Side-chain replacements in a nanobody against a DUF3310 domain

The nanobody covered a mostly helical surface on a DUF3310 domain-containing protein from Pseudomonadota, where aromatic and aliphatic side chains lay alongside charged residues and a short loop. All structures and binding changes were computed from modelled interfaces, and none was measured.

Target sequence: MTDDYDPIERPRHYCHRGGIEPFEFIQSNGLGFAAGNVIKYIIRYEEKGGVVDLEKARWYLDRLIDEEISG

Starting nanobody: QVQLQESGGGLVQAGGSLRLSCAASGNTSSIDPMGWYRQAPGKERELVASINVFGETDYADSVKGRFTISRDNAKNTVYLQMNSLKPEDTAVYYCAALDVIISRFDGNLGGSYDYWGQGTQVTVSS

Backbone model:
Amino acid sequence: MTDDYDPIERPRHYCHRGGIEPFEFIQSNGLGFAAGNVIKYIIRYEEKGGVVDLEKARWYLDRLIDEEISG
Amino acid sequence: QVQLQESGGGLVQAGGSLRLSCAASGNTSSIDPMGWYRQAPGKERELVASINVFGETDYADSVKGRFTISRDNAKNTVYLQMNSLKPEDTAVYYCAALDVIISRFDGNLGGSYDYWGQGTQVTVSS
Repeated sequence: MTDDYDPIERPRHYCHRGGIEPFEFIQSNGLGFAAGNVIKYIIRYEEKGGVVDLEKARWYLDRLIDEEISG
Repeated sequence: QVQLQESGGGLVQAGGSLRLSCAASGNTSSIDPMGWYRQAPGKERELVASINVFGETDYADSVKGRFTISRDNAKNTVYLQMNSLKPEDTAVYYCAALDVIISRFDGNLGGSYDYWGQGTQVTVSS
């Protein structure tokens, strides 16, 4: 069980955007761990981590980019 | 692809301390997080502590305040400092790591880490 990876614990600010809950979107599209975290931090940064969350999203995105280049 | 090597286990008296190390080698660029699980005889494997590349940590309630996880980015090594050990901490301790490229985004599944060490025995005598 990976409780620390649940970006869709229904934080109030995610629900108040009026869109689909992030975990539901990520899971329904079968996104992998890296792509899911990109989406988690992109949705979250304005309400919580600011630049730090953008840097986290970038880290996961860079892993996906590196995989595509090598692949 | 990725190998995890634990060290530092052993026999210690209650109240004592141990420090576990886990060195990762191979293609480690997409590994995150890393952590420690433990399994006592007849019990399910449980998360003890995890740390990600951003320095964020998580701990099982049973070890909070006694155990500290840390990492050395230059060595691709994580450490578990275990203080105030109790007989209940007796278990095989496994280092584990998740590969962000191959793993699913499913925080509801236990034991989803992709790479595991062989385990190191920690025995705490009363």

Residues were numbered sequentially along each chain, without an antibody numbering scheme. Initially, binder V100 lay against target F33, A34, W59, Y60 and R63, and the backbones of binder V100 and S103 hydrogen-bonded to those of target A34 and F33, respectively. In CDR2, V53 and F54 touched target W59, and E56 formed a salt bridge with target K56. All replacements were made in the binder, and each variant was built on and compared with the working design, the best one so far.

Following D32→F/S50→M/I101→Y, the complex was predicted to be less stable. F32 gave up the aspartate's contact with target W59, and position 50 stayed off the interface. Y101 hydrogen-bonded to target R63 but no longer reached L64. Contacts appeared at target Y41, while binder V100 lost its backbone bond to A34, a possible cost that could not be assigned to any one replacement.

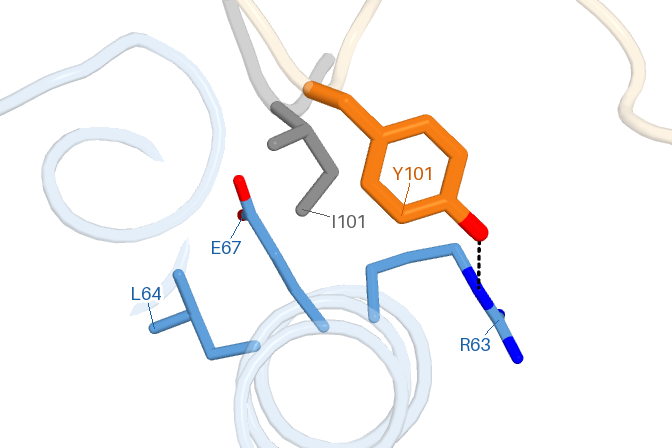
I101→Y beside target R63, L64 and E67, with the old side chain in gray, the new one in orange and target residues in blue. Throughout, dashed lines are the polar contacts of just the one model drawn; the text goes by what most predictions agree on, which may be fewer bonds.

The I31→L/F105→V variant was predicted to enhance affinity and became the working design. Position 31 made no lasting contact either way. In CDR3, valine kept the phenylalanine's contacts with target F23, I26 and F33, but lost G36, N37 and a backbone bond to target L31. Binder L109 now reached target F23 and K40, and binder D32 hydrogen-bonded to Y60. The smaller side chain may have left room for its neighbours to settle.

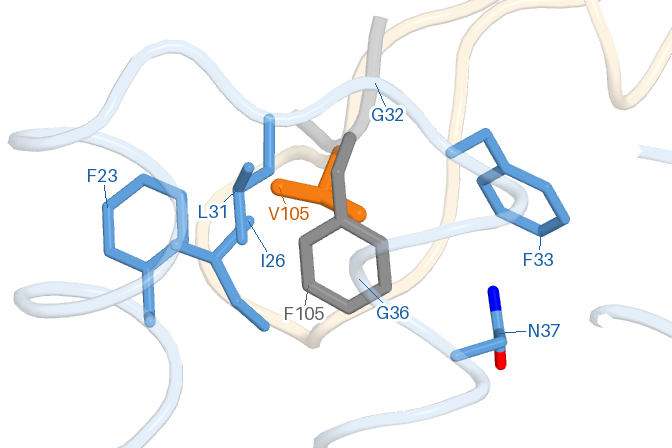
F105→V among target F23, I26, F33, G36 and N37.

Introducing S103→Q/L109→M gave much looser predicted binding. Q103 retained the serine's backbone bond and side-by-side contact with target F33, but binder V105 parted from that ring. Whereas L109 had rested on target P22, F23 and K40, M109 found no stable partner, suggesting that this stretch of CDR3 had been displaced.

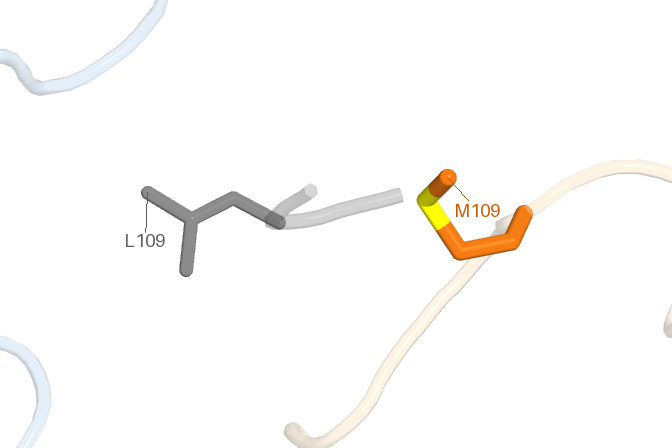
L109→M, with the old binder overlaid on the new pose and no target residue near enough to show.

For S30→R/G107→P/L109→M, the computed affinity improved, and all three replacements were carried forward. In CDR1, S30 had only grazed target R63, whereas R30 formed a salt bridge with E67. P107 turned the glycine's marginal contact with target F23 into steady packing and may have stiffened the loop. M109 traded target P22 for I26 while keeping F23 and K40. Methionine could therefore fit here, which pointed to Q103 as the likelier problem in the previous variant.

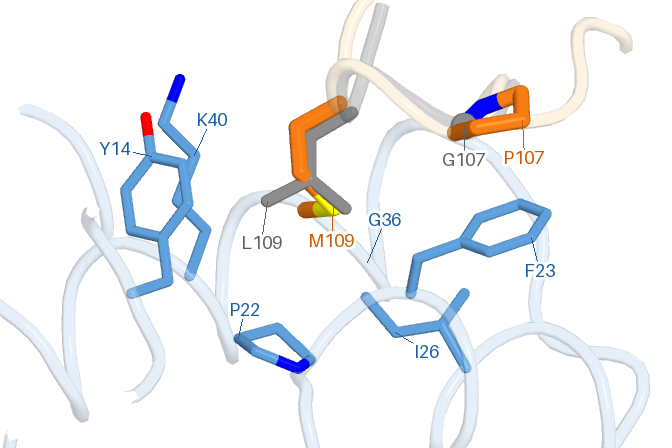
L109→M and G107→P near target P22, F23, I26 and K40.

The consequence of I101→L/R104→P was greatly weakened binding in the model. L101 met target R63, L64 and E67 just as isoleucine had. Proline, however, could not reproduce the hydrogen bonds from R104 to the backbone of target G30 and L31, and it only skimmed F33. Binder M109 also left I26 and K40. The lost bonds and proline's restricted backbone were plausible causes.

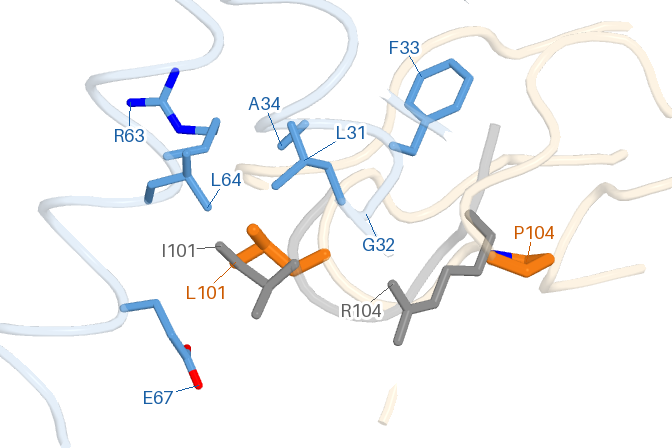
I101→L and R104→P with target L31, F33, R63, L64 and E67.

For S112→D, the predicted outcome was a loss of affinity. Neither residue held a contact with the target, yet the pose shifted: binder S103 left target F33, and V105 and P107 left F23. The added charge may have acted indirectly, through the shape of CDR3.

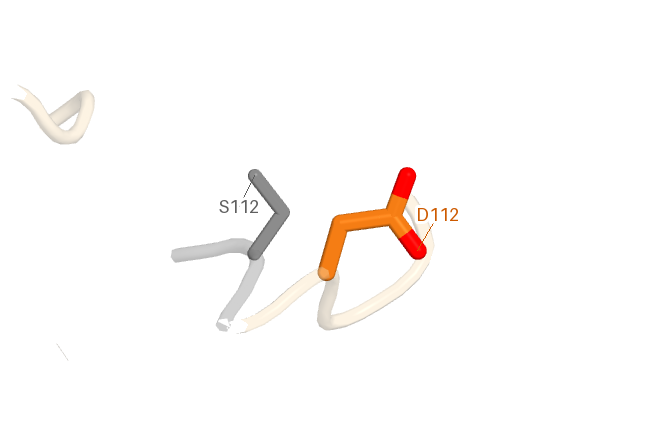
S112→D, with the old binder overlaid on the new pose and no target residue within drawing range.

Following I102→L, the modelled complex was less stable. Neither isomer engaged the target consistently, and the contacts did not explain the result.

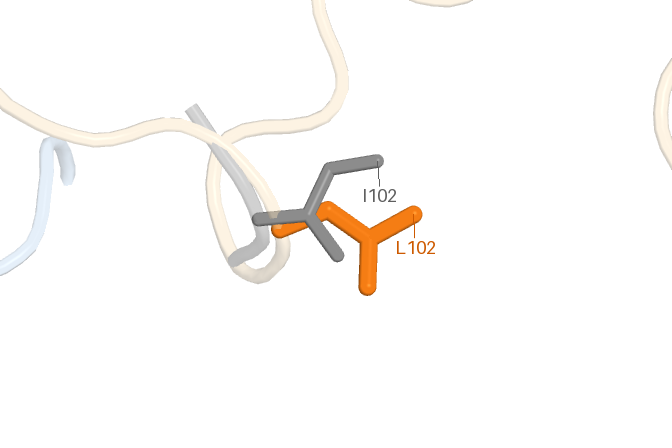
I102→L, with no target residue close enough to draw.

The S29→T/V105→G/P107→R variant was predicted to reduce affinity sharply. T29, like serine, only brushed target W59 and R63. Glycine gave up the valine's packing against target F23, I26 and F33, while R107 left F23 and merely grazed D6. Binder M109 also lost I26 and K40. Removing two nonpolar side chains probably left this hydrophobic patch poorly covered.

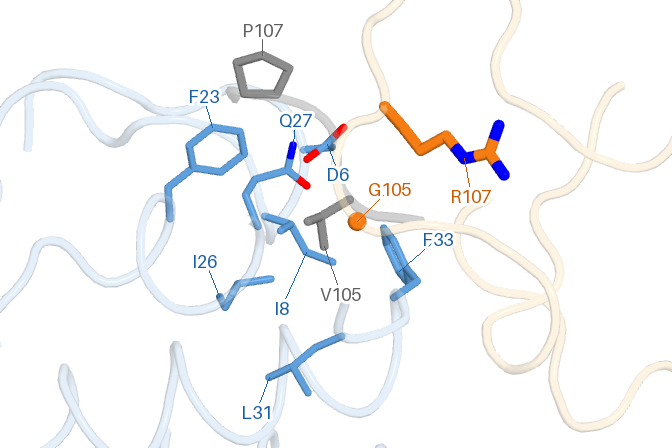
V105→G and P107→R near target D6, F23, I26 and F33.

With R30→K/P107→F, the model gave much looser binding. Lysine preserved the salt bridge to target E67, and phenylalanine touched F23 as proline had. However, binder M109 lost target F23, I26 and K40. The larger ring, or the loss of proline's rigidity, may have moved it away.

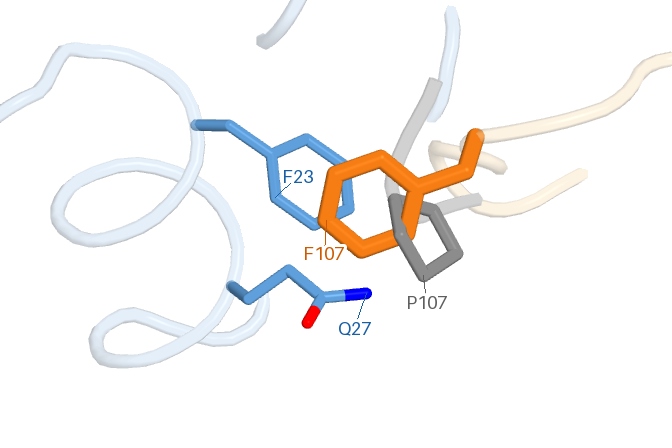
P107→F beside target F23 and Q27.

For L98→I, the predicted affinity held about steady, and leucine was retained. Both side chains lay against target F33, which suggested that this ring accepted either aliphatic shape.

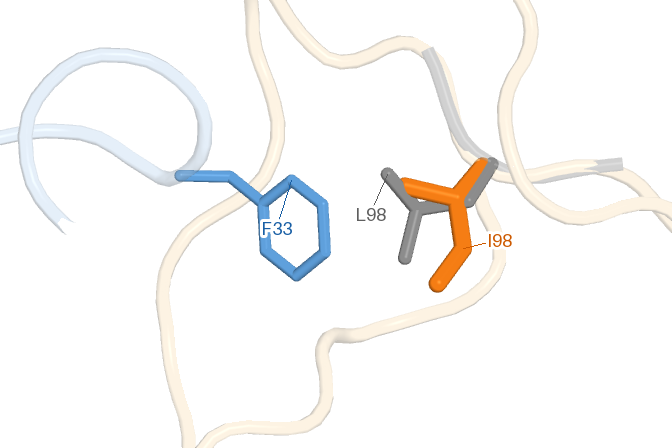
L98→I next to target F33.

The consequence of D32→N/R104→L/D106→Y was weakened predicted binding. N32 kept the aspartate's contact with target W59 and its hydrogen bond to Y60. L104 lost the arginine's bonds to the target loop. Y106 lay on target F23 and I26, where aspartate had scarcely reached F23, but the pose shifted and binder V105 lost F23, I26 and F33. The tyrosine may have displaced existing packing instead of adding to it.

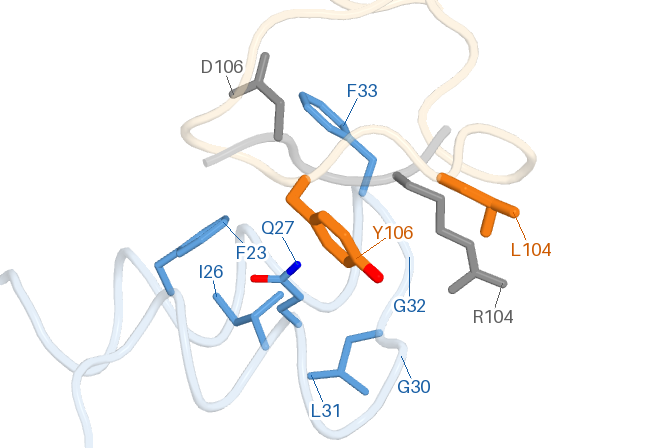
D106→Y and R104→L with target F23, I26, G30, L31 and F33.

For D32→Y/F54→L, the predicted outcome was a large loss of affinity. The model could not place this variant reliably, so its contacts were unknown. The replacements removed both the aspartate that bonded to target Y60 and the ring that covered K56, W59 and Y60, and either could have mattered.

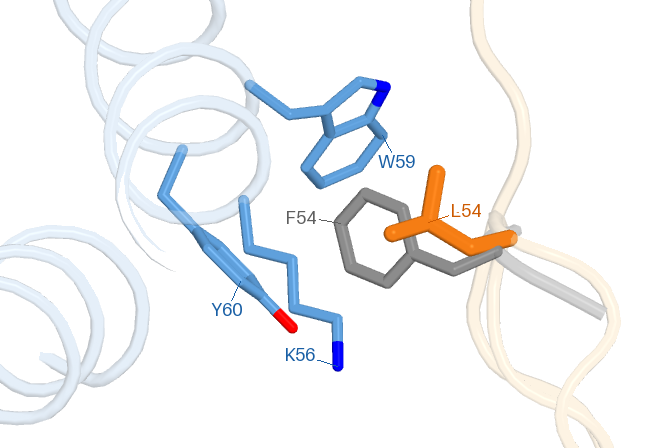
F54→L near target K56, W59 and Y60, with the variant overlaid on the earlier design's pose.

Following S103→E, the complex was predicted to be far less stable. Glutamate kept the backbone bond and packing with target F33, but binder V105 lost F23 and F33. Because the glutamine variant had also separated V105 from F33, a long side chain here seemed to disturb the neighbouring packing, whether charged or not.

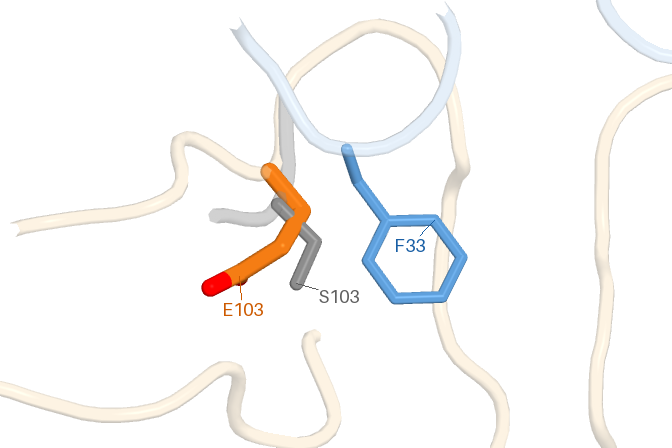
S103→E beside target F33.

The G110→R variant reduced the computed affinity. Glycine had been in marginal contact with target F33, and arginine found no lasting partner. The pose shifted, separating binder S103 and V105 from F33, and M109 from F23. The loop may have needed glycine's small size or flexibility.

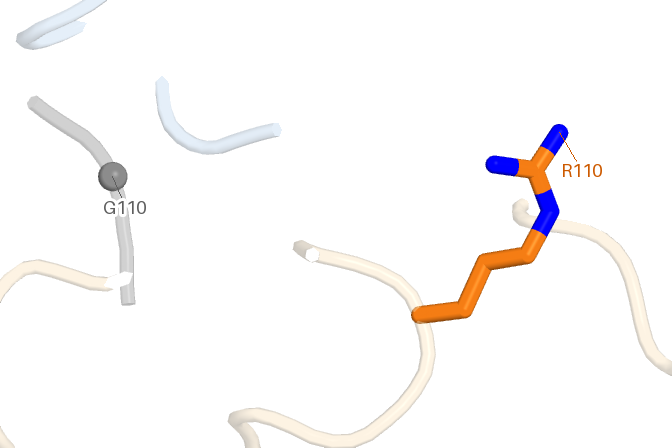
G110→R, with the old binder overlaid on the new pose and no target residue near enough to show.

Introducing P33→A gave tighter predicted binding, and this variant became the working design. Neither residue held a target contact, but the adjacent binder D32 moved its packing from target W59 to Y60. Removing the proline ring may have let CDR1 seat the aspartate more favorably.

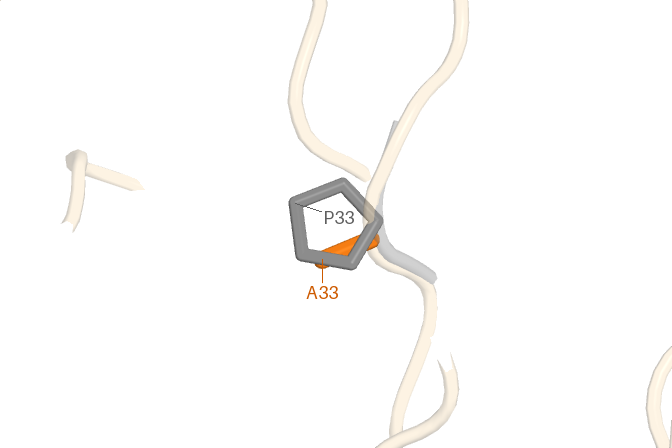
P33→A, with no target residue within drawing range.

For S29→T, the modelled affinity was essentially unchanged, and serine was kept. Both residues only brushed target W59 and R63, although binder I101 lost its contact with R63. This neutral result suggested that the replacements at 105 and 107 had caused the earlier decline in the variant containing T29.

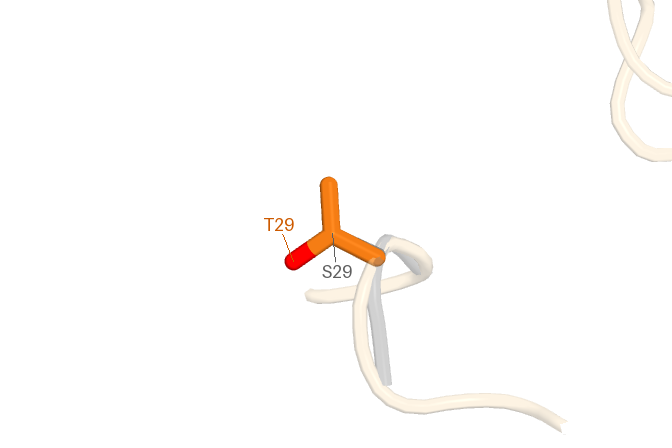
S29→T, with no target residue close enough to draw.

The consequence of D32→L was greatly weakened predicted binding. Leucine kept contact with target F33 and Y60 and added W59, but could not form the aspartate's hydrogen bond to Y60. The backbone bonds from binder V100 and S103 to the target also disappeared, and V105 left I26. Despite its aromatic surroundings, this position apparently needed a small hydrogen-bonding group.

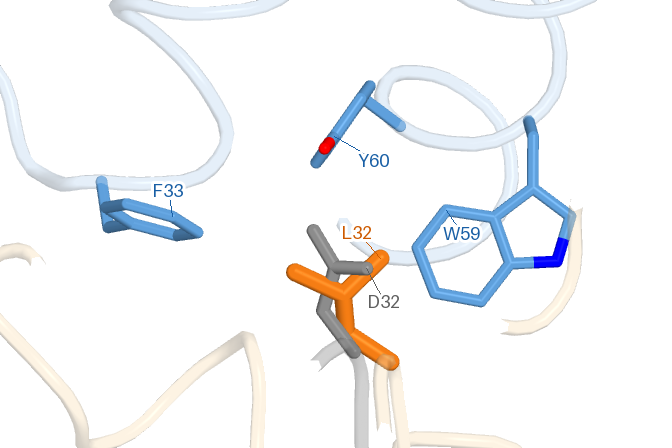
D32→L among target F33, W59 and Y60.

For F54→G/L98→F, the predicted outcome was a large loss of affinity, and no reliable pose emerged. Glycine removed the ring that had covered target K56, W59 and Y60, while phenylalanine added bulk where leucine had met target F33. Their separate effects could not be resolved.

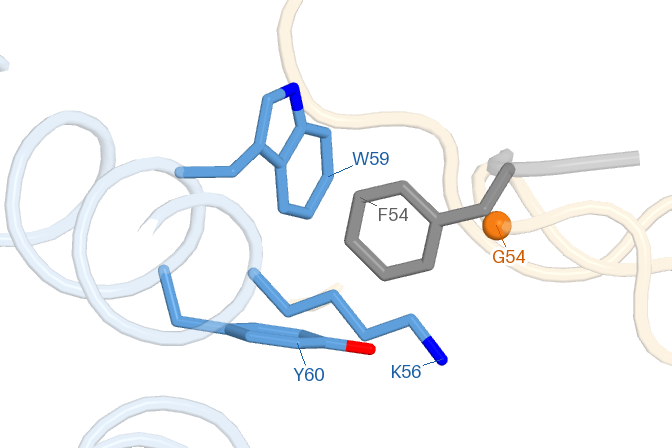
F54→G near target K56, W59 and Y60.

The best design overall carried S30→R/I31→L/P33→A/F105→V/G107→P/L109→M. It was predicted to bind far better than the starting nanobody, and its interface was modelled with confidence.

Final nanobody: QVQLQESGGGLVQAGGSLRLSCAASGNTSRLDAMGWYRQAPGKERELVASINVFGETDYADSVKGRFTISRDNAKNTVYLQMNSLKPEDTAVYYCAALDVIISRVDPNMGGSYDYWGQGTQVTVSS

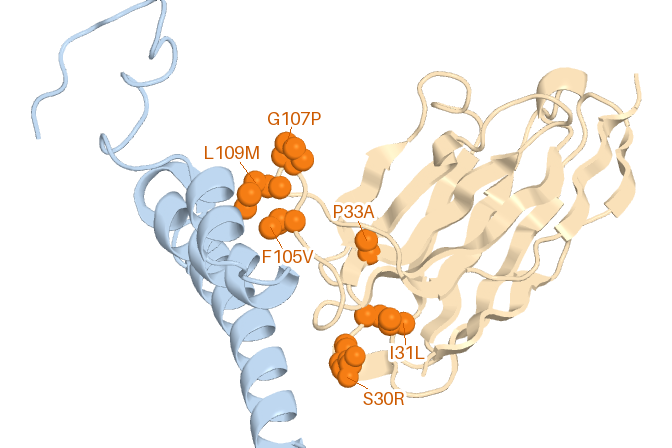
The final complex, with the target in pale blue, the binder in pale orange and side chains that differ from the start as orange spheres.

Overall, the predictions favored a nonpolar CDR3 face, with V105, P107 and M109 over the patch around target F23 and I26, and leucine or isoleucine at 98 against target F33. Binder V100 and a small S103 supplied backbone hydrogen bonds at the centre, and I101 lay along target R63, L64 and E67. The favored design also had a hydrogen-bonding D32 for target Y60, with alanine beside it, an aromatic F54 over W59 and Y60, and salt bridges from R30 to target E67 and from E56 to target K56. Several of these residues were introduced or tested only in combination, and V100 and E56 were never varied.

The predictions disfavored long side chains at 103, leucine at 32 or 102, arginine at 110 and aspartate at 112. Combined variants also argued, less directly, against removing F54, R104, V105 or P107. Added bulk at one position often coincided with lost contacts at another, so the model favored replacements that left the surrounding CDR3 packing and central backbone bonds intact.